# Mutations in a minibinder against a PqqD family chaperone

The target was a lasso peptide biosynthesis PqqD family chaperone.

Target sequence: MALHLRPDASTTDTEYGTVLLDEATGRYWQLNATASLALRTLLAGGTVDQAADALTEGYAVDAERARADVERLLTGMRAAKVVRG

Starting binder sequence: MDFTEFRPVEEPERVPARDPDREIVLHELEDEDGRYHLLAAVARRDASGRARLVARLVLDATGRRVQASELSDDARAAAERFADERGLRLRR

Co-folded model of the target and the binder:
């Protein structure tokens, strides 16, 4: 299933990455540049593999580490209840 | 890769906006590592009375913008006062 933000969640790009605000709870998260790239790729309909590829192409991160990082981001965002998918 | 949560340090300050359908809410926020941010949020009530965020400004502990959208003059003034009270200078 493609990843989507929940209706009350919004993001904005910053100089440092991405800010995610849950408008229902007032909770706020900061994503750094690599998390931001991974999230943008997933929200655009990309797969975990595609997000990991984007990280290895844009940053000095090997493929195994990049994939693990993307999976950890997803786990964290699901636990925070800011995404569906 | 980092996904860091910031939570309110204390109750937010609520300020009436010039637009009667809006409310300005000023938050003092901190993450688990003690990184500190200020958030000025402008919300609009829809017909059901539900508040929706229409503008925001986030400053880090040095007064640098982390996130910004255009603020109305009254919301910007409130954010500047809130930041000044905490020793931060809002830039642009």
């Amino acid at each position: 299933m493609a990843l989507h933000l929940r209706p009350d969640a919004s993001t904005t790009d910053t100089e440092y990455g991405t800010v995610l605000l849950d408008e229902a709870t007032g909770r706020y998260w900061q994503l750094n540049a690599t998390a931001s790239l991974a999230l943008r790729t997933l929200l655009a309909g990309g797969t975990v593999d595609q997000a990991a590829d984007a990280l290895t192409e844009g940053y000095a991160v090997d493929a195994e580490r990049a994939r693990a990082d993307v999976e950890r981001l997803l786990t964290g965002m699901r636990a925070a209840k800011v995404v569906r998918g | 890769m980092d996904f860091t949560e910031f939570r309110p340090v204390e109750e937010p300050e609520r300020v009436p906006a010039r637009d009667p359908d809006r409310e300005i809410v000023l938050h003092e926020l901190e993450d688990e590592d003690g990184r500190y941010h200020l958030l000025a949020a402008v919300a609009r009530r829809d017909a059901s009375g539900r508040a929706r965020l229409v503008a925001r400004l986030v400053l880090d502990a040095t007064g640098r913008r982390v996130q910004a959208s255009e603020l109305s003059d009254d919301a910007r003034a409130a954010a500047e006062r809130f930041a000044d009270e905490r020793g931060l200078r809002l830039r642009r």

All structures and binding effects described here were predicted by a model, and experiments might show otherwise.

## Round 1: p.Ala51Phe

The predicted effect of p.Ala51Phe was neutral, so the starting design remained the reference, the best design so far. Neither alanine nor the larger phenylalanine made steady contact with the target from this position in strand 5.

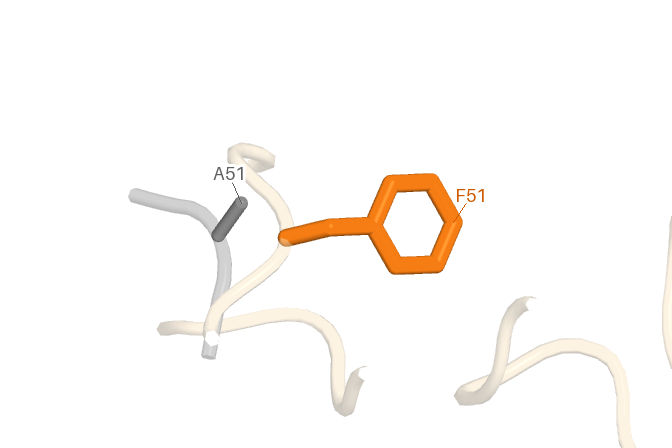
The p.Ala51Phe site, with the old side chain gray and the new one orange; target residues, blue in other close-ups, were too distant to draw. These views use one predicted model apiece and draw its polar contacts as dashes; a bond that most other predictions lack is treated as absent in the text.

## Round 2: p.Arg65Ser

The calculation was indifferent to p.Arg65Ser, which was not retained. The loop arginine had only grazed target Tyr16, so little was given up when serine made no steady contact.

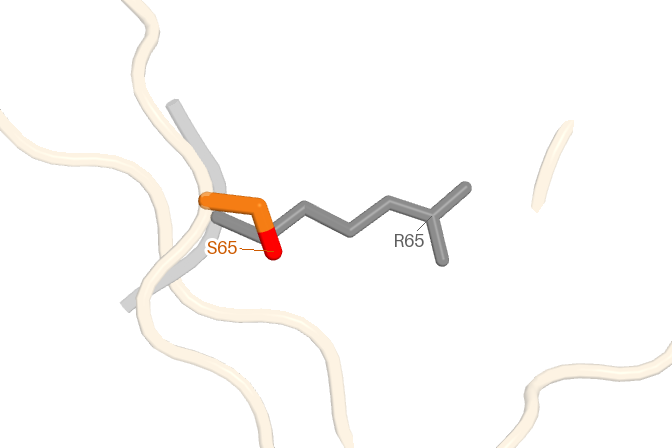
The p.Arg65Ser site, with no target residue in range.

## Round 3: p.Asp2Ser/p.Glu5Leu

The pair p.Asp2Ser/p.Glu5Leu scored about level with the reference and was set aside. Binder Asp2, in the N-terminal loop, had formed backbone hydrogen bonds with target Asn32, while Glu5 in strand 1 had made a salt bridge to target Arg27 and rested on Trp29. In a different pose, Leu5 took over the Asn32 bonds and Ser2 hydrogen-bonded to target Arg72, which may have offset the losses.

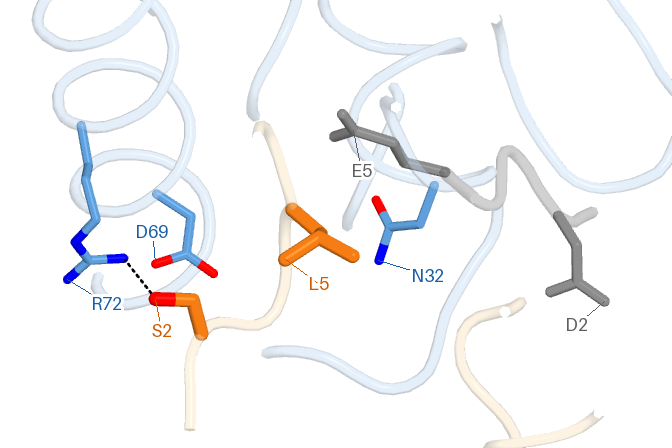
The p.Asp2Ser/p.Glu5Leu sites with target Asn32, Asp69 and Arg72, the old binder overlaid on the new pose.

## Round 4: p.Met1Ser

Neither a predicted gain nor a loss followed p.Met1Ser, and the reference stood. Methionine had lain against target Thr34, Ala35, Leu55, Asp69 and Leu73. Serine kept none of this packing and the pose changed; the contacts did not explain why this was tolerated.

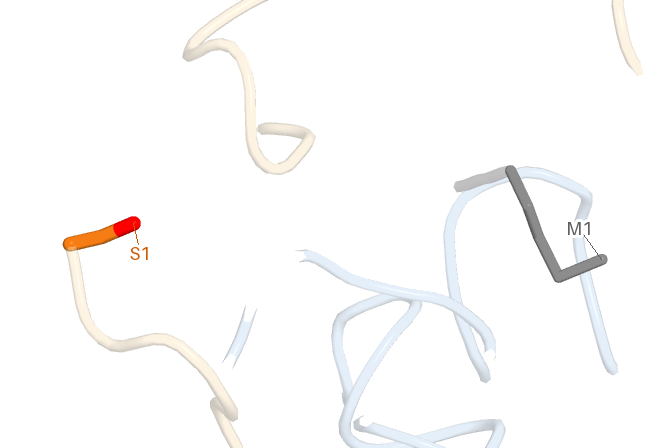
The p.Met1Ser site, the old binder overlaid on the new pose, with no target residue in range.

## Round 5: p.Val58His

The calculation favored p.Val58His, which became the reference. Valine in strand 5 had lacked a steady partner, whereas histidine packed against target Tyr28 and hydrogen-bonded to Gln30. A polar ring probably suited this pairing of an aromatic and an amide. The pose also shifted, bringing binder Phe3 onto target Arg72 and drawing binder Met1 away from target Leu55.

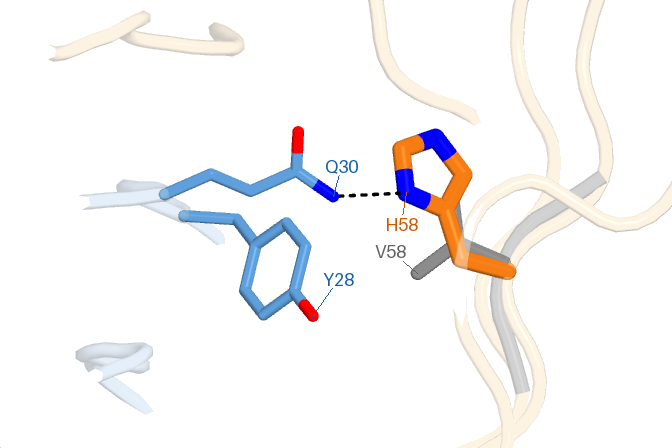
The p.Val58His site with target Tyr28 and Gln30, the old binder overlaid on the new pose.

## Round 6: p.Gly49His

A large predicted loss ruled out p.Gly49His. Glycine in strand 5 had brushed target Pro7, but histidine found no steady contact. The pose shifted, and binder Met1 and Phe3 lost their respective contacts with target Asp69 and Arg72. The site may have needed glycine's small size or backbone freedom.

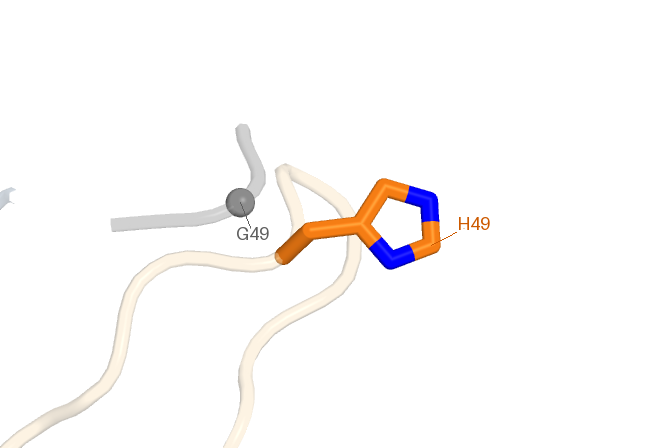
The p.Gly49His site, the old binder overlaid on the new pose, with no target residue in range.

## Round 7: p.Glu5Arg/p.Arg7Asp

The double charge reversal p.Glu5Arg/p.Arg7Asp was inferior by the score and was dropped. Within strand 1, the salt bridge to target Arg27 moved from position 5 to 7, and the repelling positive charge moved the other way. Binder Leu39 also lost its packing against target Leu21, and binder Arg14 its hydrogen bond to the target Glu23 backbone. Neither mutation could be blamed alone.

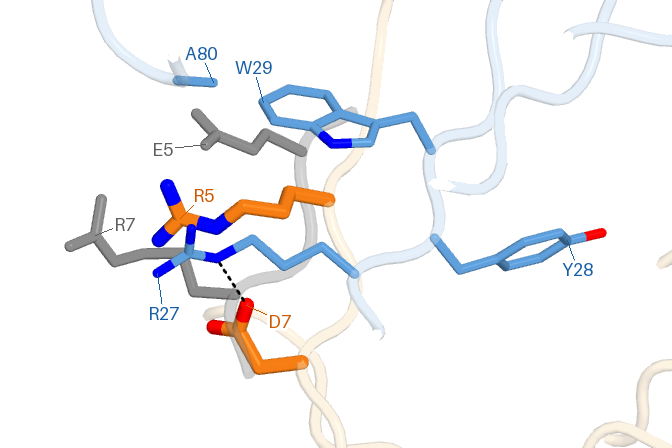
The p.Glu5Arg/p.Arg7Asp sites with target Arg27, Tyr28, Trp29 and Ala80.

## Round 8: p.Gln67Arg

For p.Gln67Arg the predicted effect was negative, leaving the reference unchanged. Glutamine in strand 6 had skimmed target Thr14, Val19, Tyr28 and Gln30, while arginine packed against Gln30 and hydrogen-bonded to it. Losses elsewhere may have outweighed this, including hydrogen bonds from binder Met1 and Arg14 to target Asp69 and Glu23, respectively.

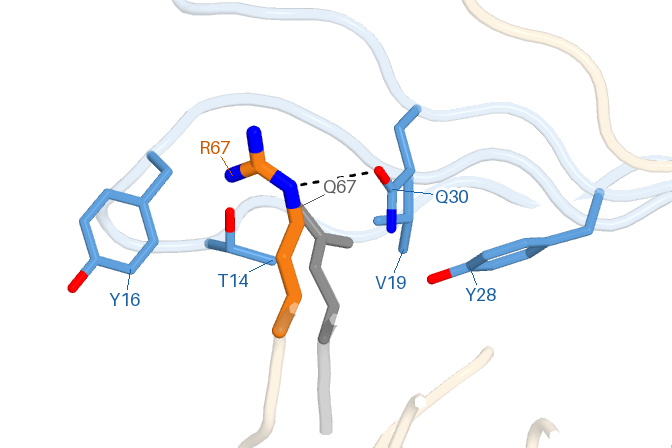
The p.Gln67Arg site with target Thr14, Tyr16, Val19, Tyr28 and Gln30.

## Round 9: p.Asp2Arg

The mutation p.Asp2Arg was disfavored by the calculation and discarded. In a different pose, position 2 gave up its backbone bonds to target Asn32 for glancing contact with target Arg65 and Arg72, both of like charge. The similar loss in round 3 had perhaps been tolerated because binder Leu5 replaced those bonds.

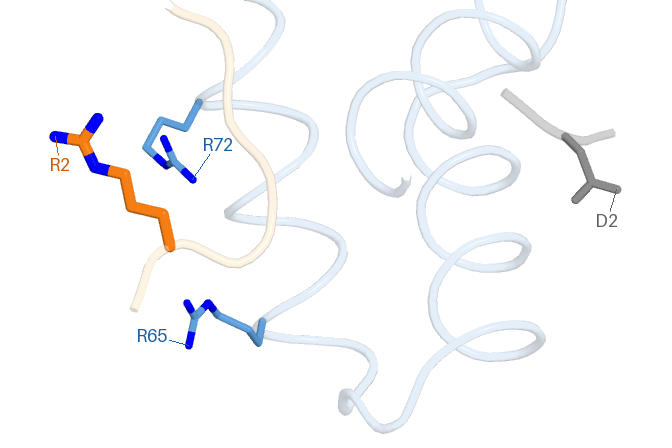
The p.Asp2Arg site with target Arg65 and Arg72, the old binder overlaid on the new pose.

## Round 10: p.Glu5Val/p.Gln67Asn

Together, p.Glu5Val/p.Gln67Asn produced a predicted loss and were not kept. The binder docked differently, with Val5 bonding through its backbone to target Asn32 and Asn67 to the backbone of target Asp13. The salt bridge to target Arg27 disappeared, but it had also done so without penalty in round 3, so the cause remained uncertain.

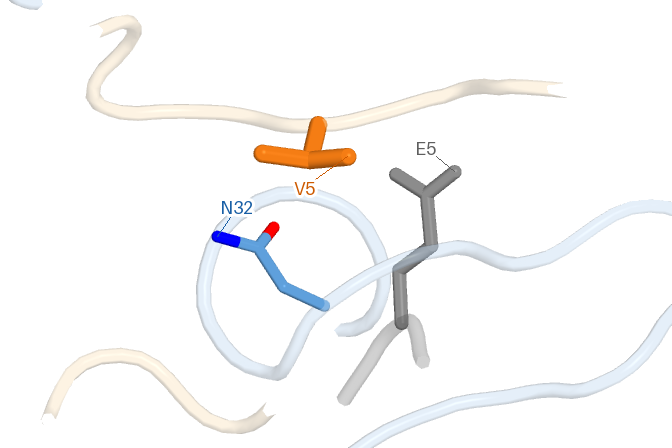
The p.Glu5Val site with target Asn32, the old binder overlaid on the new pose.

## Round 11: p.Arg52Ile

The p.Arg52Ile variant was superior by the score and replaced the reference. Both residues only brushed target Ser10, so the contacts did not explain the result. A β-branched side chain may have steadied strand 5.

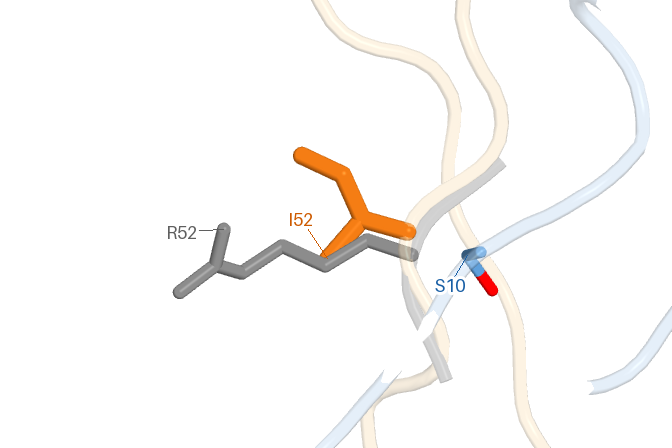
The p.Arg52Ile site with target Ser10.

## Round 12: p.Ala51Phe/p.Gln67Ser

A predicted gain came with p.Ala51Phe/p.Gln67Ser, and both mutations were carried forward. Unlike in round 1, binder Ala51 already touched target Asp8 and shared a backbone hydrogen bond with Pro7. Phenylalanine kept these contacts and extended across target Ala9, Ser10, Leu21 and Glu23. Ser67 lost glutamine's packing against target Thr14 and only grazed Tyr28 and Gln30. The ring plausibly helped now that it could reach the target, although its contribution was not isolated.

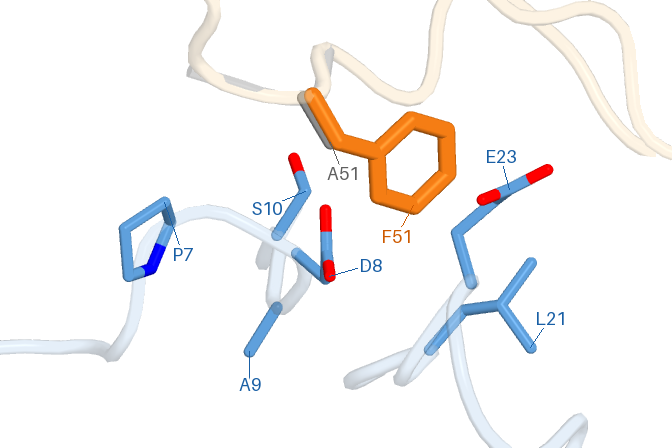
The p.Ala51Phe site with target Pro7, Asp8, Ala9, Ser10, Leu21 and Glu23.

## Round 13: p.Leu39Tyr

The calculation strongly disfavored p.Leu39Tyr, so leucine stayed. From strand 4, it had packed against target Leu21 and Tyr28. Tyrosine met Val19 and Tyr28 instead, in a different pose, suggesting that it was too bulky or polar for the original hydrophobic fit.

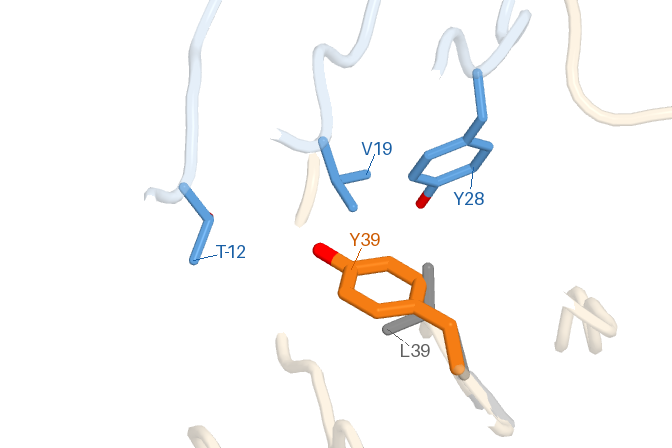
The p.Leu39Tyr site with target Thr12, Val19 and Tyr28, the old binder overlaid on the new pose.

## Round 14: p.Phe51Tyr

The predicted effect of p.Phe51Tyr was strongly negative, and the reference held. Tyrosine preserved the backbone bond to target Pro7 and all the packing except that with Ala9. So small a change hardly explained the outcome, though burying a hydroxyl without a partner may have been costly.

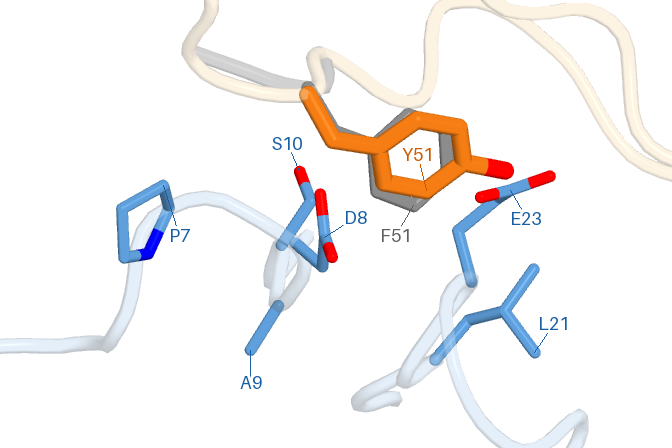
The p.Phe51Tyr site with target Pro7, Asp8, Ala9, Ser10, Leu21 and Glu23.

## Round 15: p.Pro8Arg

By the score, p.Pro8Arg was inferior, and it was not adopted. Proline in strand 1 had rested on target Gly26 and Arg27. Arginine hydrogen-bonded to the target backbone at Glu23, Ala24 and Gly26 but left Arg27, and binder Arg50 lost its bond to target Leu5. The new bonds perhaps failed to make up for proline's rigidity and fit.

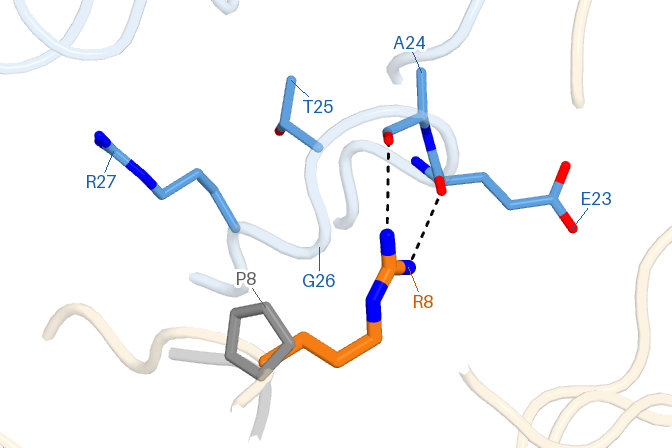
The p.Pro8Arg site with target Glu23 through Arg27.

## Round 16: p.Phe3Pro

With p.Phe3Pro the predicted loss was large, and the variant was rejected. Phenylalanine in strand 1 had nestled among target Leu31, Arg72, Leu73 and Met77, whereas the proline variant could not be placed reliably. Proline probably both emptied this mostly hydrophobic site and distorted the strand that paired with the target.

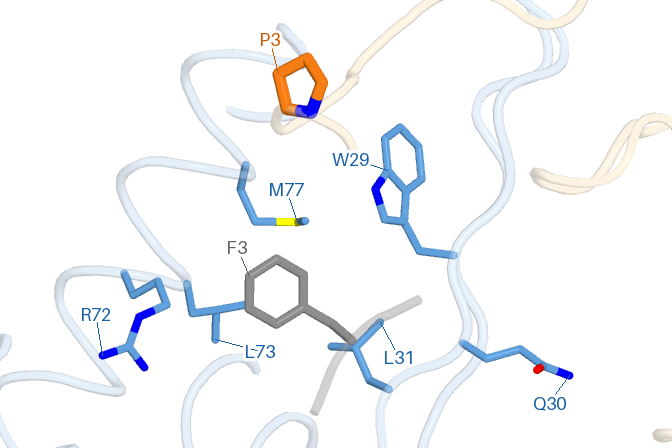
The p.Phe3Pro variant overlaid on the earlier pose, with target Trp29, Gln30, Leu31, Arg72, Leu73 and Met77.

## Round 17: p.His27Pro

The p.His27Pro variant was far inferior by the score and was also rejected. Histidine had made only marginal contact with target Leu21 and Gly26, yet no dependable binding arrangement emerged with proline. Lacking a backbone amide hydrogen, proline may have disrupted strand 3 and the binder's own sheet.

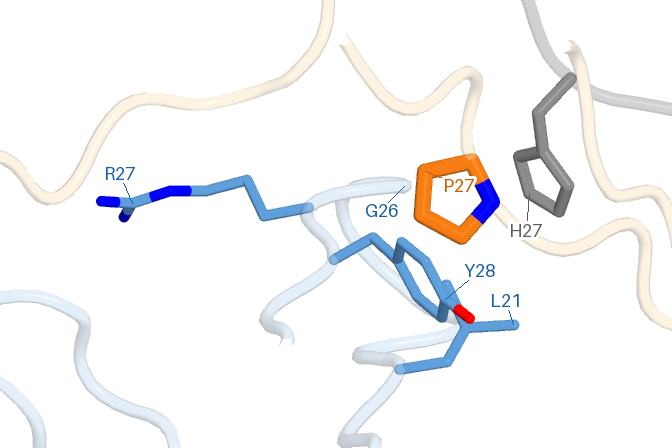
The p.His27Pro variant overlaid on the earlier pose, with target Leu21, Gly26, Arg27 and Tyr28.

## The p.Ala51Phe/p.Arg52Ile/p.Val58His/p.Gln67Ser design

The best design was the reference from round 12, which was far superior to the starting binder by the score.

Final sequence: MDFTEFRPVEEPERVPARDPDREIVLHELEDEDGRYHLLAAVARRDASGRFILVARLHLDATGRRVSASELSDDARAAAERFADERGLRLRR

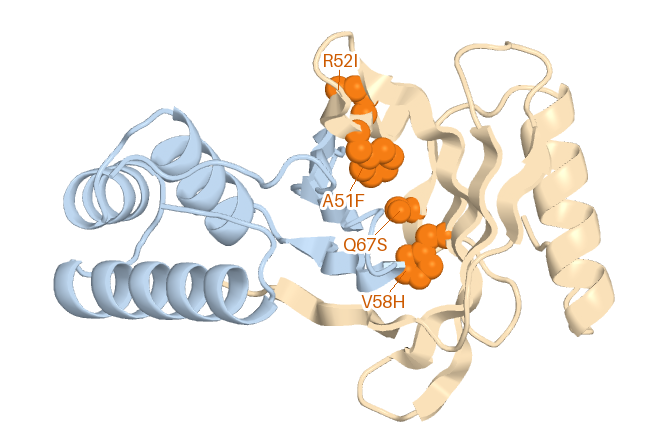
The final complex, with the target pale blue, the binder pale orange and the mutated side chains as orange spheres.

The predictions favored a binder whose residues 2, 4 and 6 paired through the backbone with target Asn32, Gln30 and Tyr28. Along this segment, hydrophobic Phe3 filled the site beside target Leu31, Leu73 and Met77, aromatic Phe6 covered target Tyr28, and acidic Glu5 and compact Pro8 met target Arg27. Binder Met1 packed against the target's helices, but had been replaceable in the starting design.

Across the binder's sheet, the preferred residues were aliphatic Leu39 against target Leu21 and Tyr28, a ring without a hydroxyl at 51, and polar His58 beside target Tyr28 and Gln30. Glycine at 49 and isoleucine at 52 were also preferred despite little direct contact. The calculation disfavored proline at binder positions 3 and 27, tyrosine at 39 and 51, histidine at 49, and arginine at 2, 8 and 67, even where arginine added hydrogen bonds.